Designing a minibinder against a bacterial DUF3830 family protein

A phenylalanine on a target loop, with several binder side chains gathered around it, is the landmark of this site on a bacterial DUF3830 family protein. All structures and outcomes here come from computer prediction, and none has been tested in the laboratory.

Target sequence: MNLKIELPDFEVTATLELYSERAPRVCQAIYDSLAVPLETRTQHACFDGHEIYCFLPEMAEPPPIENRTMRPRPGEVMFFHAAKNDFAVLDSDRLAPGQGPMFELALIYGEVDLRHLWEEGLHGSLVGRVTTNFAAFAEAAGRTLNEGATPLRISREIAEAPSLRMSDEGQDSEHRA

Starting binder, 70 residues: GRVILPNTEEIKADIEKLAEENEGKFTVEENGKRLLVFPTPGKVTPENKEEVKEILKDIAKKYGVRAFLR

Predicted starting complex, target first:
Amino acid sequence: MNLKIELPDFEVTATLELYSERAPRVCQAIYDSLAVPLETRTQHACFDGHEIYCFLPEMAEPPPIENRTMRPRPGEVMFFHAAKNDFAVLDSDRLAPGQGPMFELALIYGEVDLRHLWEEGLHGSLVGRVTTNFAAFAEAAGRTLNEGATPLRISREIAEAPSLRMSDEGQDSEHRA
Amino acid sequence: GRVILPNTEEIKADIEKLAEENEGKFTVEENGKRLLVFPTPGKVTPENKEEVKEILKDIAKKYGVRAFLR
Repeated sequence: MNLKIELPDFEVTATLELYSERAPRVCQAIYDSLAVPLETRTQHACFDGHEIYCFLPEMAEPPPIENRTMRPRPGEVMFFHAAKNDFAVLDSDRLAPGQGPMFELALIYGEVDLRHLWEEGLHGSLVGRVTTNFAAFAEAAGRTLNEGATPLRISREIAEAPSLRMSDEGQDSEHRA
Repeated sequence: GRVILPNTEEIKADIEKLAEENEGKFTVEENGKRLLVFPTPGKVTPENKEEVKEILKDIAKKYGVRAFLR
């Protein structure tokens, strides 16, 4: 399963490959939440390094934590359940009663250390990596530190056409993505 | 105030005033029916980090909003 990540004001498009075998339930929940392309904005981390994040659409049910790490590498992507395990965030619904939990997708573009998130009770899943155009993506993501939040679009990436090594009359079903 | 989202505009204005009083070290944004408070990248430093965390915790507790220590 692949996602397209766009930073349109920087003219950057990249591919996120989901770790469907390592984090199958989380990856499926993310993919399902993107039936309609997500139009949102970046938030740049202040305390853990080279990270931008955004909030995913509502999920029918929170997925379990899968493929845990506190040390994602540059290009990797984390999923967080931003509920009672948020940083210093009280799970208060005073202004928004009945609102469900929030979920984050965090895109790592350089060195980070997420151990302080663990101390605050935020638990995350390592769910994928950026596989194309990472240098341009990382440069744009880094500029948001001082330039502020920027539009971010995340959508399902359409499967490639069948391989040319197949005959003109046939497509091998094992190669459909 | 507003019964469904009581005093949201007043609370947002209060938080914006606190941010001005604290050199813009945090911001407030609407997300659906929630107010979200974020530390401001580039204005949070190793020297003020713990102070900013404490302010964000106090805002979340006082107003019942989500504040992020990210």

That phenylalanine is target F47, met by binder P39, V44, K49 and K53. Nearby, the binder's strands lie against target Y53, F55 and M102. Each round makes one or two swaps in the baseline, the best binder so far, and the swaps carry forward only if they improve on it.

Round 1. With A67G and R70K, the binder is predicted to bind far more weakly, and no reliable pose emerges. The terminal R70 forms salt bridges with target E51 and E104. Lysine may not reproduce that geometry, and glycine may loosen the third strand; either could be responsible.

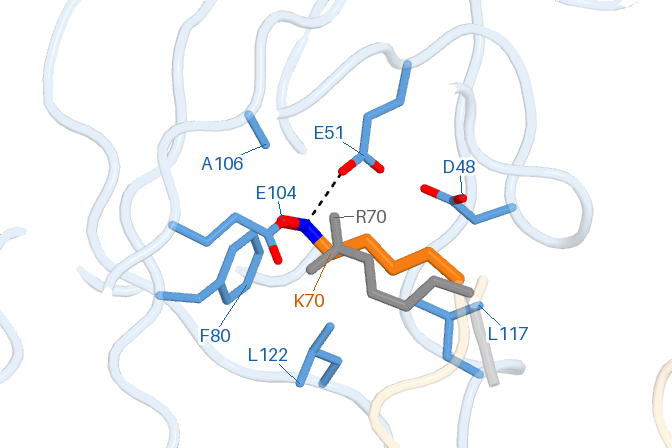
R70K near target E51, F80 and E104, with the old side chain in gray, the new in orange and target residues in blue. Each close-up shows one of several predicted models, with close polar atoms joined by dashes; only those that persist from model to model count as bonds in the text.

Round 2. P39E has a large negative predicted effect. The proline, in the second strand, rests against target C46 and F47, while the variant cannot be placed with confidence. A charged group probably suits this nonpolar patch poorly.

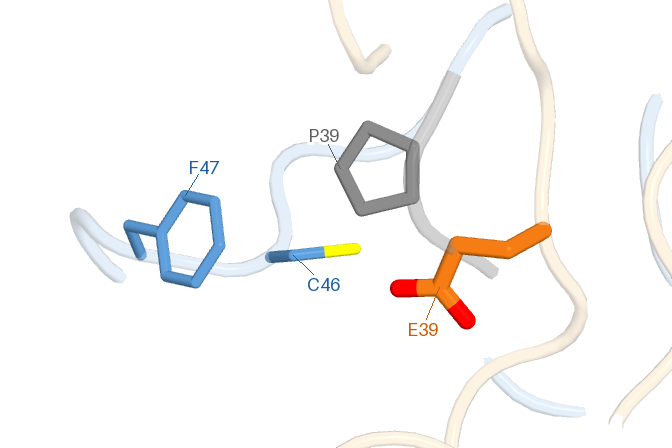
P39E laid onto the earlier pose, beside target C46 and F47.

Round 3. P41D is predicted to bind much more weakly. This loop proline fits against target H44, C46 and L145, and without it the pose is uncertain. Aspartate likely sacrifices both nonpolar contact and loop rigidity.

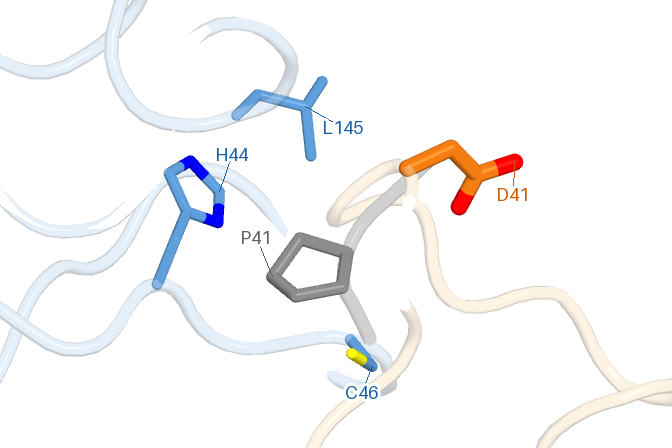
P41D laid onto the earlier pose, near target H44, C46 and L145.

Round 4. R66K is predicted to bind more tightly and becomes the baseline. On the third strand, arginine bonds to the backbone of target A82, pairs with target D91 and touches target M102. Lysine keeps only the last contact, so the contacts do not explain the gain.

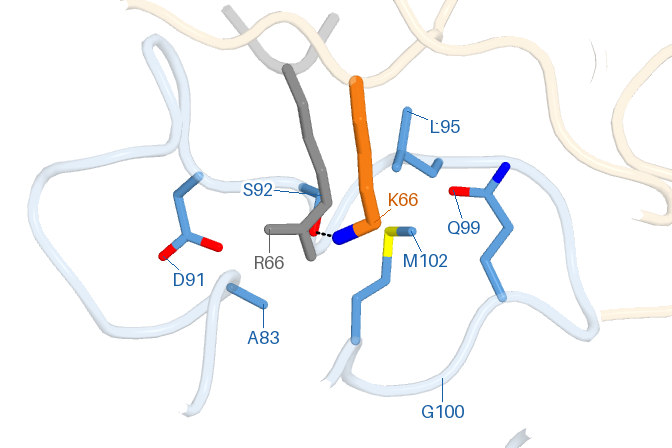
R66K among target D91, Q99, G100 and M102.

Round 5. For N31D with L56V, the predicted effect is negative. Position 31, on the first strand, only grazes the target before and after, and position 56, in the second helix, loses a marginal contact with target V89. Such faint contacts leave the cause unclear.

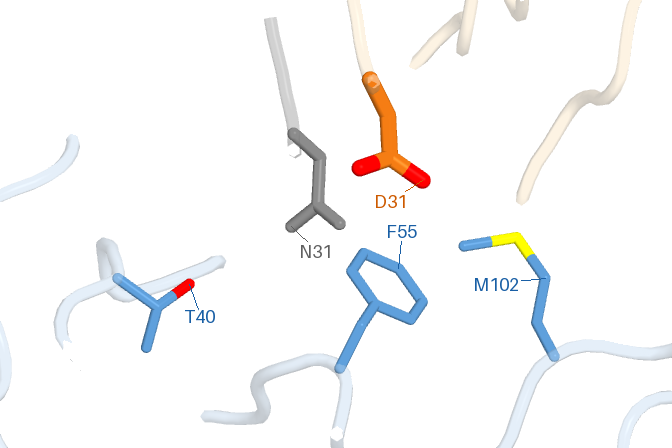
N31D near target T40, F55 and M102.

Round 6. R34N and R70N together have a positive predicted effect, and both are kept. N34 hydrogen-bonds to the backbone of target G100. N70 replaces the salt bridges to target E51 and E104 with hydrogen bonds, and its backbone pairing extends from target C46 to F47 and D48. The binder shifts, bringing L56 onto target F47 and the L35 backbone to target Q99, while E29 releases target Q43. Shorter side chains may let the backbones approach, though neither swap can be credited alone.

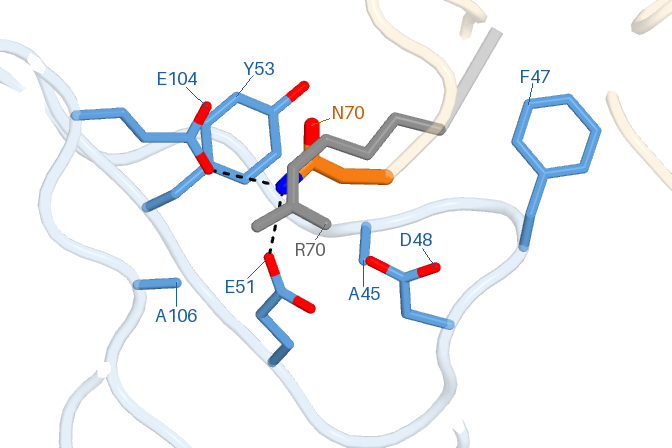
R70N with target F47, D48, E51, Y53 and E104.

Round 7. The pair N34D and F68Y is predicted to bind more weakly. Tyrosine broadens the third strand's contacts and hydrogen-bonds to target E104, but D34 loses hold of target G100 and M102. In the shifted pose, L35 also loses its bond to target Q99. Losses along this target loop may outweigh what tyrosine adds.

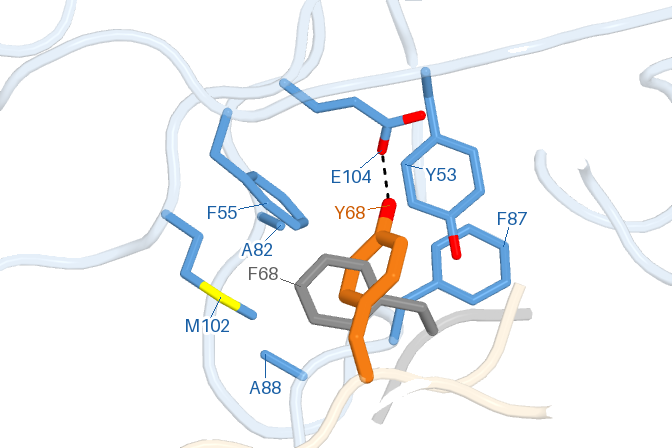
F68Y among target Y53, F55, M102 and E104.

Round 8. P39V with A67L gives a strongly negative predicted effect. Valine retains target C46 but not F47, and leucine only brushes target E120. As the binder moves, V44 also leaves target F47. This fits a need for proline's shape at 39, although A67L may contribute.

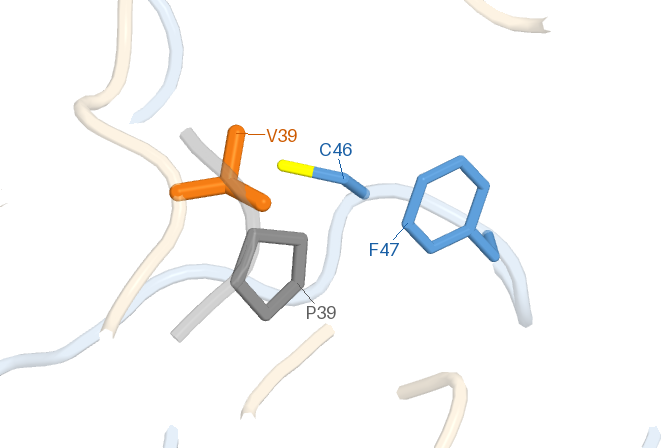
P39V beside target C46 and F47.

Round 9. Carrying I4L and N31Y, the binder is predicted to bind more tightly, and this is the new baseline. Where asparagine hardly reaches the target, Y31 lies against target F55 and hydrogen-bonds to target Q43, a mixed surface suited to a ring with a hydroxyl. Position 4 makes no lasting contact either way, so tyrosine is the likelier cause, though it is not tested alone.

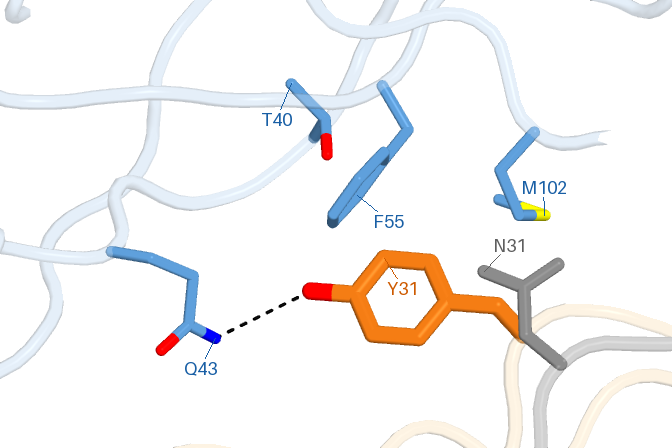
N31Y with target T40, Q43, F55 and M102.

Round 10. The predicted effect of G64P is large and negative. The loop glycine shares a backbone hydrogen bond with target A96. Proline instead meets target R94, L95 and Q99 in a shifted pose that separates P39 from target F47. Its constrained backbone and missing amide hydrogen probably disrupt the original turn.

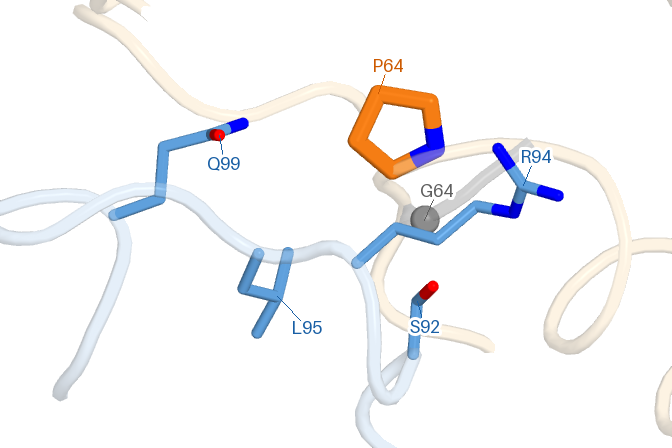
G64P near target R94, L95 and Q99, with the old binder laid onto the new pose.

Round 11. F38M plus K49R is predicted to bind far more weakly. F38, in the second strand, spans target Q43, Y53 and F55, whereas methionine reaches only the glutamine. R49 stays on target F47 and adds a bond to its backbone, so lost aromatic packing is the more plausible cause.

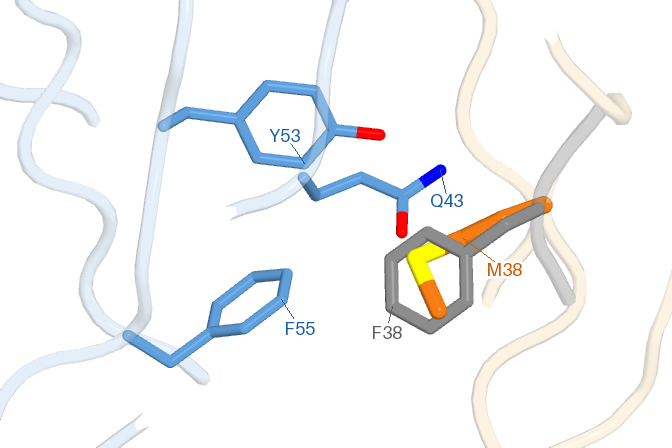
F38M against target Q43, Y53 and F55.

Round 12. K66R and N70R restore two starting arginines, with a negative predicted effect. R66 gains bonds to the backbone of target A82 and A83. R70 recovers its salt bridges but pairs with the backbone of target C46 instead of F47 and D48, and neighbouring L69 loses target F87 and H116. A close fit at the binder's tail may matter more than charge pairing.

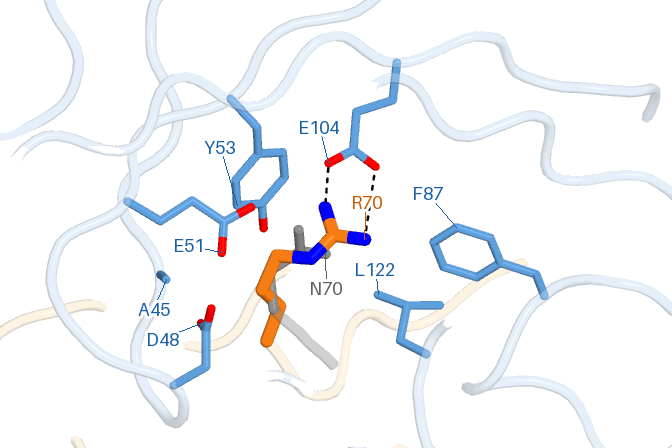
N70R among target D48, E51, Y53 and E104.

Round 13. With K53F and L69I, the design is predicted to bind much more weakly. Binder position 53 moves from target F47 to C46, while position 69 gives up target F87 and H116 and merely skims L117. The binder repositions, taking L36 off target M102. Either a bulky ring in the helix or altered branching in the tail could spoil the fit.

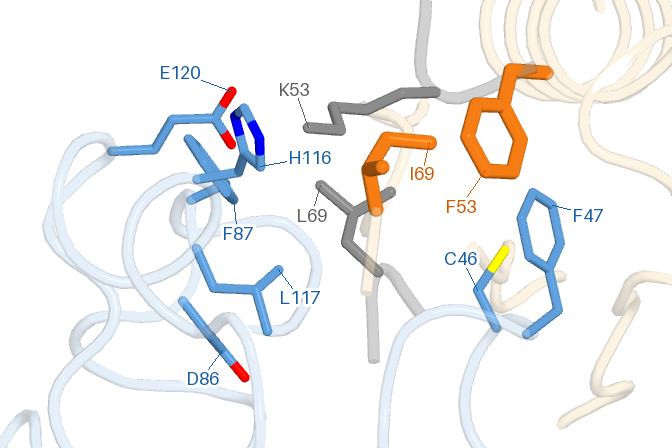
L69I and K53F with target C46, F47, F87, H116 and L117.

Round 14. G42Y and K66E have a strongly negative predicted effect. K66 lies along target A82, P101 and M102 and bonds to the backbone of target G100. In an altered pose, E66 pairs with target R94 and Y42 meets target N146. Glutamate's side chain cannot donate lysine's hydrogen bond, which may contribute, as may losing the loop glycine.

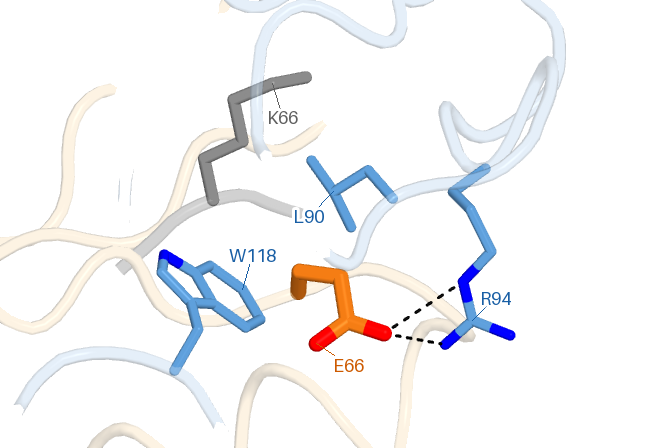
K66E near target L90, R94 and W118, with the old binder laid onto the new pose.

Round 15. I11V combined with N70A is predicted to bind far more weakly. Position 11, in the first helix, has little contact to lose. Alanine at 70 forfeits the hydrogen bonds to target E51 and E104 and the packing against target A45 and Y53, and the pose changes. Losing this polar anchor is the likelier explanation.

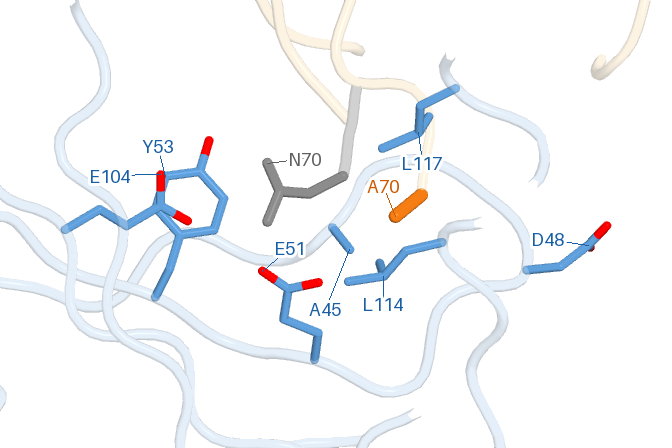
N70A with target A45, E51, Y53 and E104.

Round 16. For L56T and A67D, the predicted effect is sharply negative, with no dependable pose. L56 contacts target F47, which a smaller, more polar threonine would probably cover less well. A67 has no stable target contact, so aspartate might instead disturb the binder's own fold.

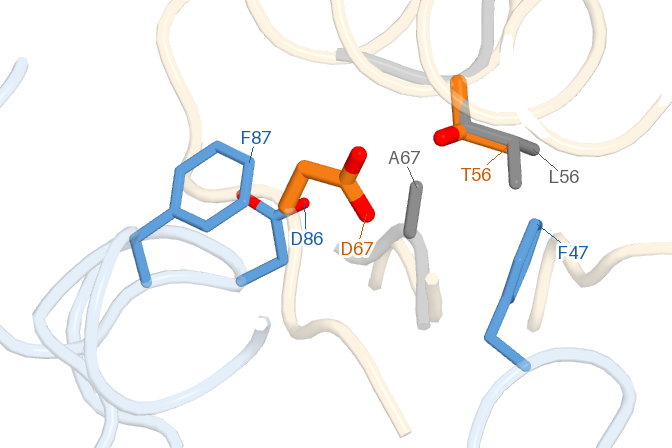
A67D and L56T laid onto the earlier pose, near target F47, D86 and F87.

Round 17. L35M is predicted to bind much more weakly. Its backbone bond to target Q99 survives, but K57 loses target F87 and E120, and K66 loses target A82. The effect appears indirect, perhaps through packing within the binder.

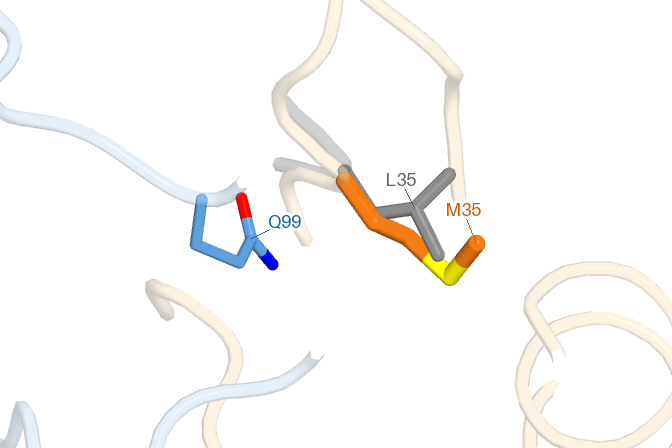
L35M beside target Q99.

Round 18. F38H with K57H has a negative predicted effect. H38 keeps target Q43 and F55 but loses Y53. H57 hydrogen-bonds to target E120, giving up lysine's salt bridge there and its contact with target F87. Each histidine seems only a partial substitute.

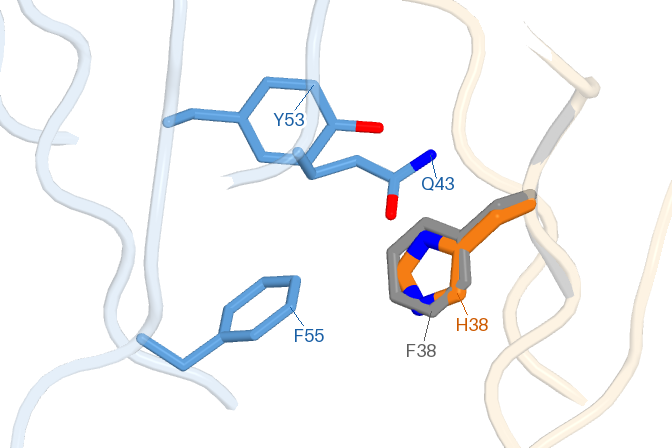
F38H against target Q43, Y53 and F55.

The best design is the baseline from round 9, carrying I4L, N31Y, R34N, R66K and R70N. It is predicted to bind far more tightly than the start, with a confidently modelled interface.

Final binder: GRVLLPNTEEIKADIEKLAEENEGKFTVEEYGKNLLVFPTPGKVTPENKEEVKEILKDIAKKYGVKAFLN

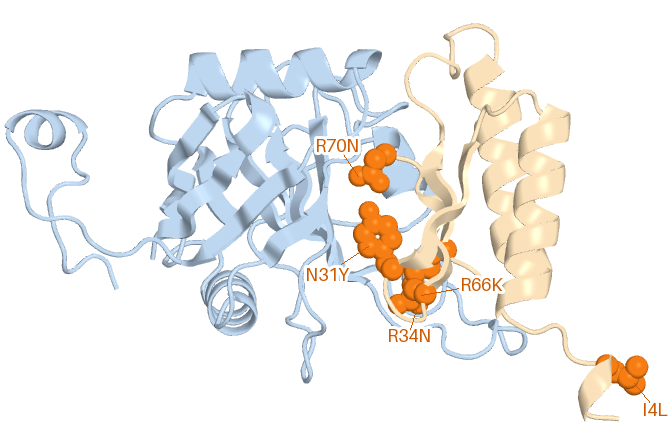
The final complex, with the target pale blue, the binder pale orange and side chains that differ from the start as orange spheres.

The predictions favor nonpolar cover for target C46 and F47, supplied by binder P39, P41, V44, V52 and L56, with K49 and K53 alongside. They favor aromatic rings at binder positions 31, 38 and 68 over the target surface formed by Y53 and F55, with L36 bridging target F55 and M102.

Around this core, the favored polar residues are asparagine at binder position 70 for target E51 and E104, asparagine at 34 and lysine at 66 for the backbone of target G100, and lysine at 57 for target E120. Several of these preferences rest on paired swaps and remain tentative. The clearest things to avoid, each tested alone, are acidic replacements for binder P39 or P41, proline at G64 and methionine at L35.